Editing a nanobody against TusB

The surface covered by the binder is a largely hydrophobic helix face, a neighbouring strand and the C-terminal tail of TusB, a sulfurtransferase complex subunit from Halobacteria. The binder is a 121-residue nanobody. All structures and outcomes described here are computed rather than measured, so real binding may differ.

Target sequence: MLYLIDEPMADIGLRTAAGDPEAVVVLLQDGVYLTPEIDADLYAVEKDVAVRGVDLPTEIESVSYDAVVELIVENEVKNFA

Starting nanobody: QVQLQESGGGLVQPGGSLRLSCAASGRTSSIDFFSWFRQAPGKEREFVAVAFWPDGSLFYADSVQGRFTVSRDDAKNTVYLQMNSLKPEDTAVYYCAIWFRTEDFYFKPYWGQGTQVTVSA

Computed backbone of the complex, before any changes:
Amino acid sequence: MLYLIDEPMADIGLRTAAGDPEAVVVLLQDGVYLTPEIDADLYAVEKDVAVRGVDLPTEIESVSYDAVVELIVENEVKNFA
Amino acid sequence: QVQLQESGGGLVQPGGSLRLSCAASGRTSSIDFFSWFRQAPGKEREFVAVAFWPDGSLFYADSVQGRFTVSRDDAKNTVYLQMNSLKPEDTAVYYCAIWFRTEDFYFKPYWGQGTQVTVSA
């Protein structure tokens, strides 16, 4: 399942994603400041990272918003943003 | 049942303008996320614009940046795509896709049927 995560609901969002062995997490907006310690595929939105000057850890991959839109269209989604 | 009413498509000359509308009815919830897509004959569907509500984050495909503008009317639960400086390459069926967040955080999609935009001399 795809999980959209911003900082305000990140606690609930990341706990929910941690229960999903097939979780794909997209950090967006202020969520790009987070470094989740869960066993999931982790992505951060490139524009949000750049605007905030965040240095992403190597385990978090940068993605464009148009790639995120395609993921939203093609998957089941929970939105914690 | 949620229903989408797309409108505003048509035939226009190069350099012209159109405004597409996507109105959601049958729901009282505000739209959380929407996107405009387009598909030309024989091509893959491509992204045009996306907006997240309520923070108003707006993103455009490079091919339309500076020419297209998204906007909303929250009272009418309606989203718009203003298309200026239209080119023959903009000829496509334009689709609205709208998402609502449920109480258990599922993001439920709803798709319009599309509206034809044709840009030709």

Residues are numbered sequentially along each chain, without an antibody numbering scheme. At the start, the binder's F33, F37, F47, V50, F52, F59 and W99 cover the target helix from Y65 to V73. The binder's CDR3 loop also runs alongside the target's V77 to N79, pairing with that strand through backbone hydrogen bonds. Each round edits the best design so far, called the reference, and is compared with it.

Round 1. F33→I, in CDR1, is predicted to improve binding. Both the old ring and the new branched side chain rest against the target's I72, while the binder's R101 loses its packing against the target's N79. Isoleucine may fit beside the helix more comfortably, but the contacts show no clear source for the gain. The edit enters the reference.

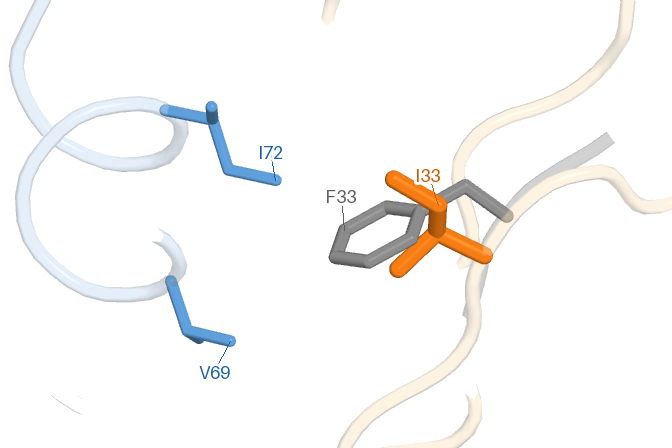
F33→I near the target's V69 and I72, with the old side chain in gray, the new one in orange and target residues in blue. Only one of the repeated predictions is pictured each time, with dashes for its possible hydrogen bonds; only those that persist from model to model count as bonds in the text.

Round 2. With S57→T in CDR2 and F107→L in CDR3, predicted affinity rises. S57 had no consistent partner, whereas T57 hydrogen-bonds to the target's Q29 and lies against Y65. L107 keeps the backbone bond to the target's V77 and the packing with V77 and N79, but no longer reaches L4. Elsewhere, the binder's D55 bonds to Q29 and R101 engages N79, while I33 and F52 give up some helix contacts. This round cannot divide the credit between the edits, and both are carried forward.

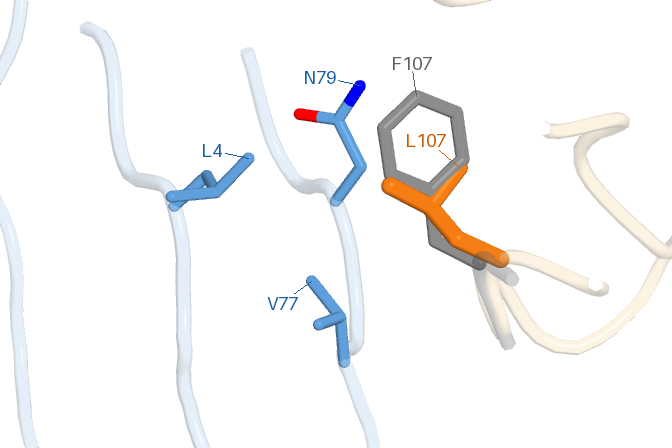
F107→L with the target's L4, V77 and N79.

Round 3. P54→A, in CDR2, leaves predicted affinity about the same. Proline only grazes the target's A81, and alanine has no lasting contact. The binder's R101 also stops packing against the target's N79. The rigid proline ring seems unnecessary here, but alanine offers no advantage, so the reference stands.

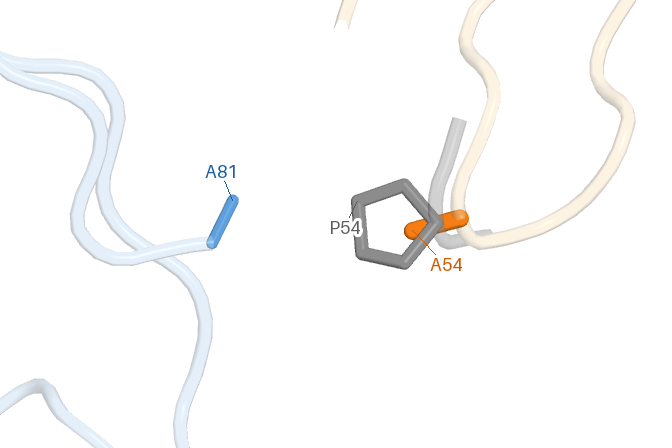
P54→A beside the target's A81.

Round 4. D32→S, in CDR1, makes little difference to the prediction. Aspartate and serine both hydrogen-bond to the target's N79. An asparagine amide can partner either a carboxylate or a hydroxyl, which probably explains why the charge is dispensable. The reference keeps D32.

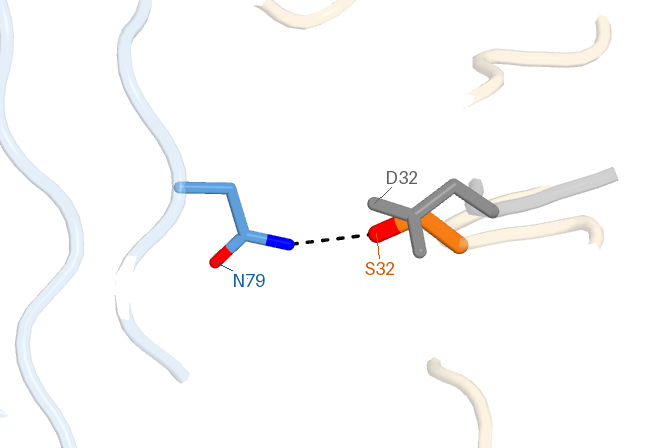
D32→S with the target's N79.

Round 5. W99→I, in CDR3, makes predicted affinity fall sharply. Tryptophan lies against the target's I72 and V73, which isoleucine only brushes. A new salt bridge from the binder's R45 to the target's E74, and a contact from the binder's F52 to V69, do not compensate. Being hydrophobic is apparently not enough: this spot seems to need the reach and broad face of the indole. W99 stays.

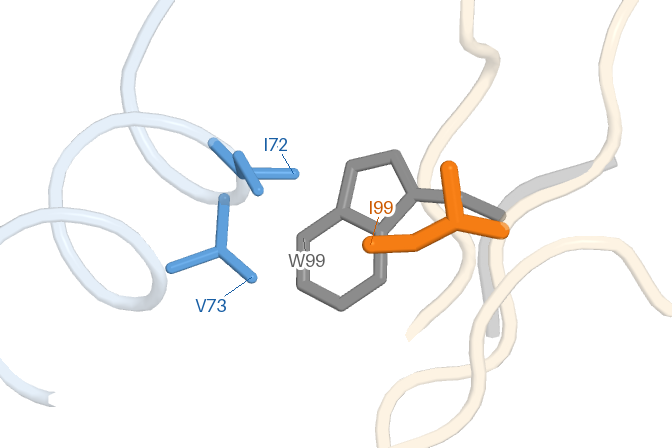
W99→I against the target's I72 and V73.

Round 6. After Y106→H, in CDR3, predicted affinity is essentially unchanged. Tyrosine rests on the target's M1 and K78, while the smaller, more polar histidine makes only glancing contact with M1, E76, V77 and K78. Since the looser fit costs nothing evident, this packing probably contributes little. Tyrosine is retained.

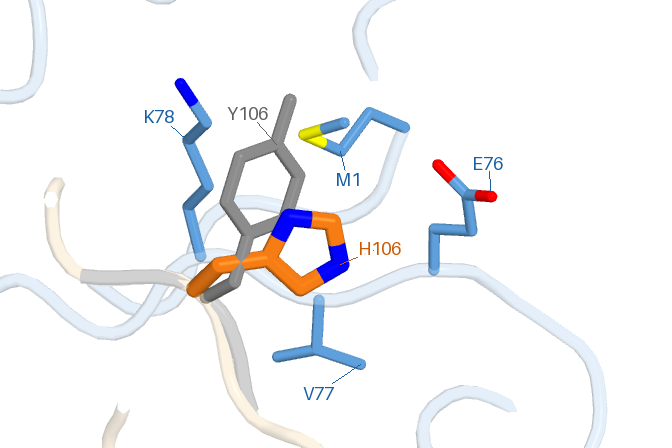
Y106→H near the target's M1, E76, V77 and K78.

Round 7. The CDR3 pair R101→Y and F105→N comes out far behind in the prediction. R101 packed against the target's N79 and bonded to its backbone, but tyrosine scarcely reaches it. F105 lay against the target's F80 and paired with the N79 backbone, and asparagine keeps neither contact. The binder's D32 also loses N79, although W99 gains a bond to the backbone of the target's I72. Losing the hold around N79 plausibly explains the drop, but neither edit can be blamed alone. Both are discarded.

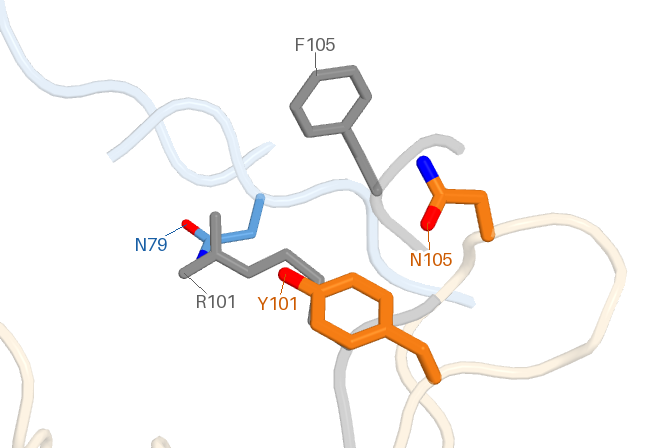
R101→Y and F105→N near the target's N79, with the old binder laid onto the new pose.

Round 8. T102→E, in CDR3, raises predicted affinity. Neither side chain has a stable contact with the target. The visible change is nearby, where the binder's D104 forms a salt bridge with the target's K78. Glutamate may act indirectly, by adjusting the loop or adding negative charge near that lysine. E102 joins the reference.

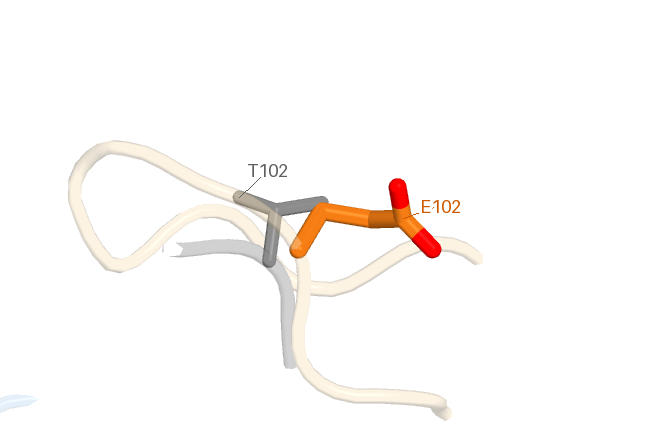
T102→E, with no target residue close enough to be drawn.

Round 9. F105→Y, in CDR3, finishes level with the reference in the prediction. Either ring sits against the target's I12 and F80, and the backbone bond to N79 persists. The hydrophobic patch appears to accommodate the extra hydroxyl without rewarding it. F105 remains.

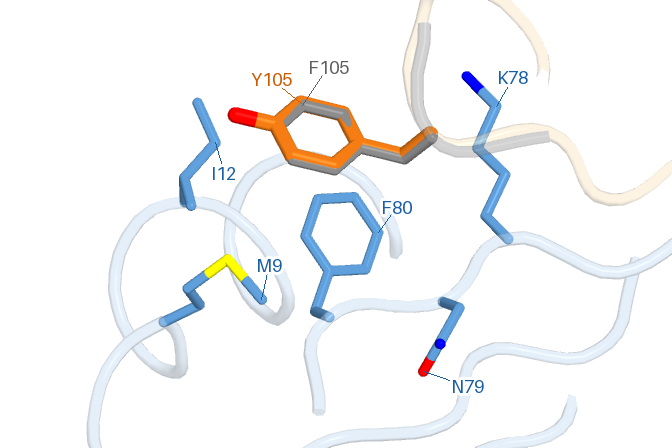
F105→Y among the target's M9, I12, K78, N79 and F80.

Round 10. T57→V, in CDR2, has no clear effect on predicted affinity. Valine has nearly the shape of threonine, with a methyl in place of the hydroxyl, so it keeps the contact with the target's Y65 and loses the hydrogen bond to Q29. That suggests the bond is worth little, or is offset by having one less polar group to strip of water. The reference keeps threonine.

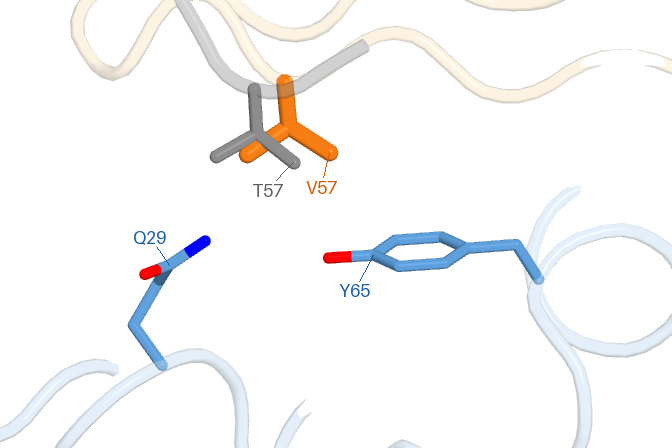
T57→V with the target's Q29 and Y65.

Round 11. With R101→K, in CDR3, predicted affinity holds steady. Arginine bonds to the backbone of the target's N79, whereas lysine keeps the positive charge but finds no regular partner. The bond therefore looks dispensable. This hints that the damage in round 7 came from something else, perhaps the loss of F105 or the introduction of tyrosine at 101. Arginine stays.

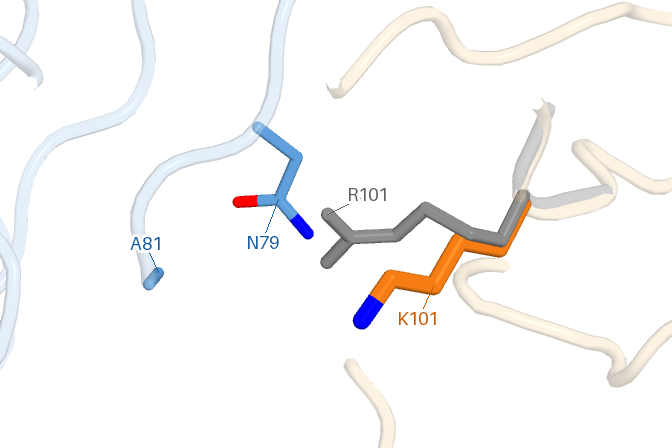
R101→K near the target's N79 and A81.

Round 12. D104→T, in CDR3, is predicted to impair binding. The salt bridge to the target's K78 gives way to a faint touch from the neutral threonine, and a restored contact between the binder's I33 and the target's I72 does not make up for it. Together with round 8, this suggests that the charge pair is useful. D104 is kept.

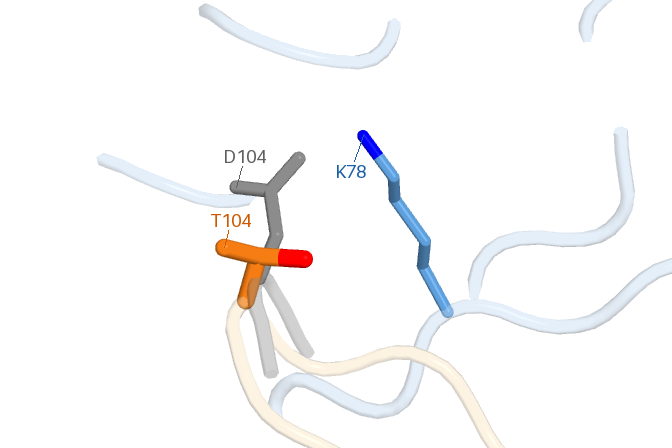
D104→T beside the target's K78.

Round 13. For T57→N in CDR2 with F105→L in CDR3, predicted affinity is lower. Asparagine loses the target's Y65 and only skims Q29. Leucine keeps the backbone bond to N79 and the contact with F80, but trades the target's I12 for M9 and N79. The salt bridge from the binder's D104 to K78 also disappears. Poorer packing at either position, or the broken bridge, could be responsible. Neither edit is adopted.

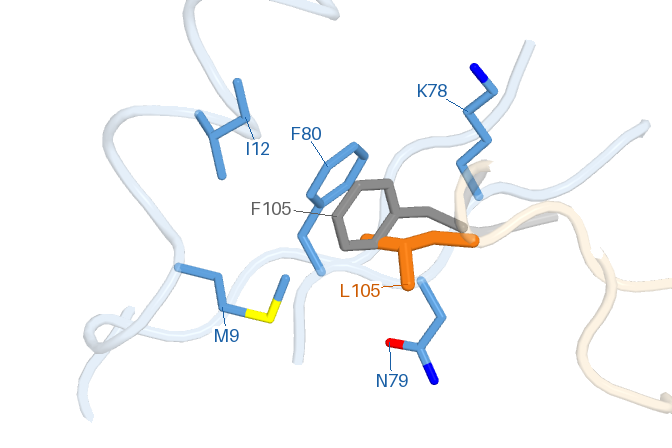
F105→L among the target's M9, I12, K78, N79 and F80.

Round 14. W53→V, in CDR2, comes out ahead in the prediction. Tryptophan only brushes the target's N79, and valine makes no consistent contact. The binder's D55 now packs against the target's Q29 as well as bonding to it. Removing a bulky, little-used ring may let the loop settle closer, although the contacts give only modest evidence for this. V53 is carried forward.

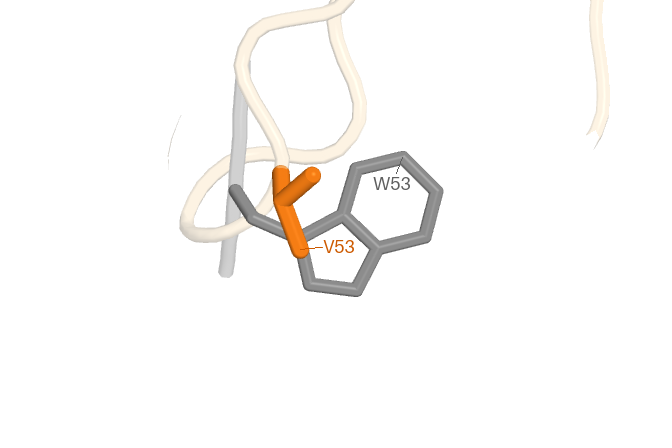
W53→V, with no target residue near enough to be drawn.

Round 15. D55→G, in CDR2, leaves predicted affinity roughly where it was. Without a side chain, the position loses its hydrogen bond and packing with the target's Q29, and the binder's R101 also lets go of the N79 backbone. As in round 10, a bond to Q29 can go without evident cost, so the closer D55 contact is unlikely to be the whole explanation for round 14. The reference is unchanged.

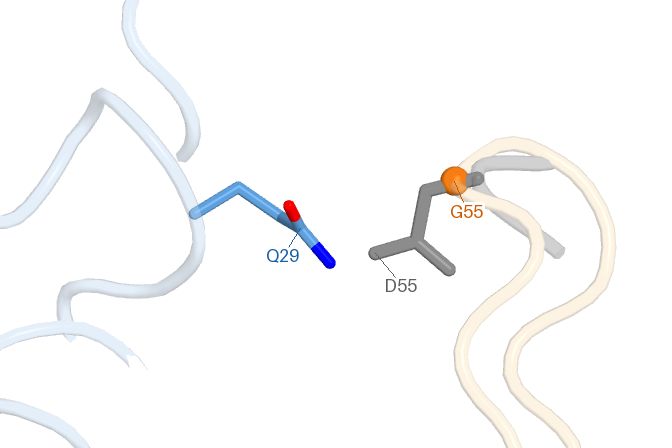
D55→G beside the target's Q29.

Round 16. When D32→Y in CDR1 is combined with P54→G in CDR2, predicted affinity falls. Tyrosine keeps a hydrogen bond to the target's N79 and adds packing there, while glycine loses proline's light touch on N79 and A81. The binder's T57 and R101 lose their bonds to Q29 and the N79 backbone, though each bond was expendable earlier. Serine at 32 and alanine at 54 were tolerated, so the ring's bulk or glycine's flexibility may be the trouble, but the two cannot be separated. Both are dropped.

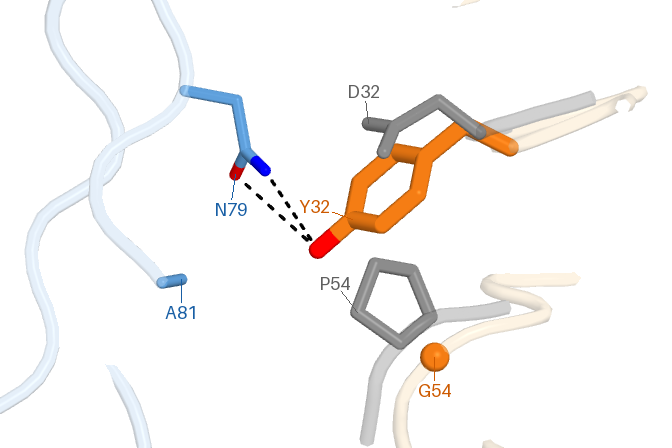
D32→Y and P54→G near the target's N79 and A81.

Round 17. L107→F restores the original CDR3 residue, and predicted affinity is much lower. The ring reaches the target's L4 again and keeps the contacts with V77 and N79. However, the binder's F52 loses I72, F105 loses I12 and D104 loses its bridge to K78. New links from the binder's I33 to I72 and R45 to E70 do not rescue it. The larger side chain probably shifts the binder and disturbs contacts elsewhere, which also suggests that leucine contributed to the gain in round 2. L107 stays.

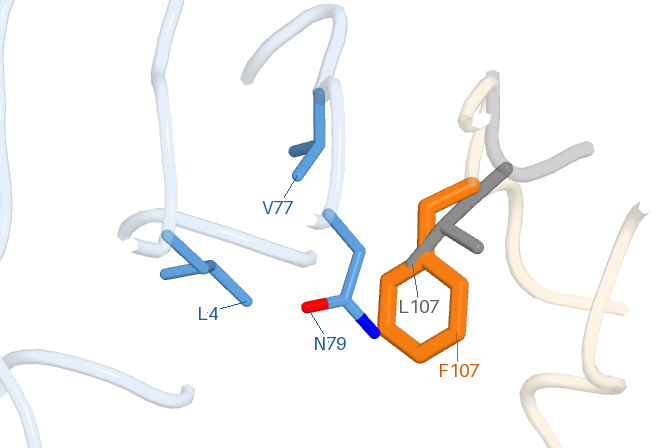
L107→F with the target's L4, V77 and N79.

Round 18. Together, V50→E in CDR2 and F105→M in CDR3 are predicted to impair binding severely. In the reference, V50 meets the target's V69, and F105 covers M9, I12 and F80 while pairing with the N79 backbone. The variant cannot be placed reliably on the target, so its contacts are unknown. A carboxylate facing a hydrophobic helix would be costly, and flexible methionine may replace a flat ring poorly, but neither edit is tested alone. Both are rejected.

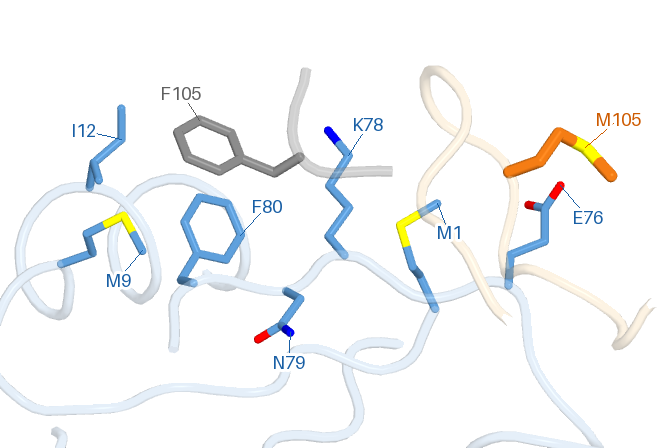
F105→M near the target's M1, M9, I12, E76, K78, N79 and F80, with the variant laid onto the earlier design's pose.

The best design overall is the reference from round 14, carrying F33→I, W53→V, S57→T, T102→E and F107→L. Its predicted affinity is far higher than that of the starting nanobody, and its interface is modelled with confidence.

Final nanobody: QVQLQESGGGLVQPGGSLRLSCAASGRTSSIDIFSWFRQAPGKEREFVAVAFVPDGTLFYADSVQGRFTVSRDDAKNTVYLQMNSLKPEDTAVYYCAIWFREEDFYLKPYWGQGTQVTVSA

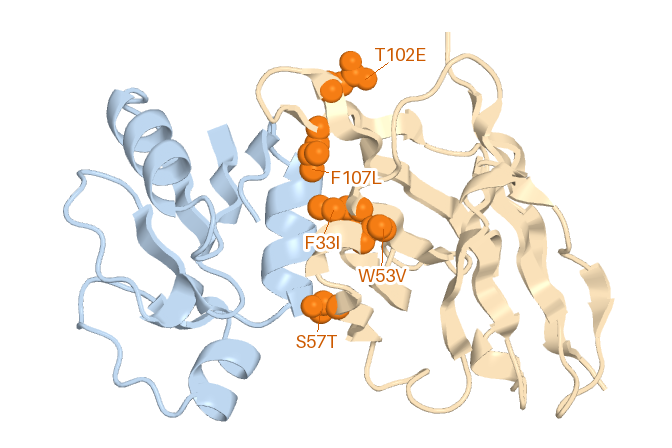
The whole final complex, with the target in pale blue, the binder in pale orange and side chains that differ from the start as orange spheres.

Against this target, the predictions favor a hydrophobic cover for the helix joined to a CDR3 that pairs with the strand. On the helix, the binder's position 99 needs a large side chain such as tryptophan over the target's I72 and V73. The binder's F37, F47, V50, F52, F59 and W111 complete the cover, although none is tested individually. Along the strand, the predictions favor leucine at binder position 107, with its backbone bonded to the target's V77, and an acidic residue at 104 facing K78. At 105, phenylalanine or tyrosine suits the target's I12 and F80 while the backbone pairs with N79.

Around this core, the predictions prefer isoleucine at binder position 33, valine at 53 and glutamate at 102, for reasons that may be indirect. Threonine or valine serves at 57 beside the target's Y65. Positions 32, 54, 55, 101 and 106 each tolerate the single substitution tried, and no individual bond to the target's Q29 appears essential.

The clearest things to avoid, as predicted, are shrinking the binder's W99, returning phenylalanine to 107 and removing the charge at 104. A charge at 50, a non-aromatic residue at 105, asparagine at 57, tyrosine at 32 or 101 and glycine at 54 also deserve caution, though the evidence against them comes only from paired edits.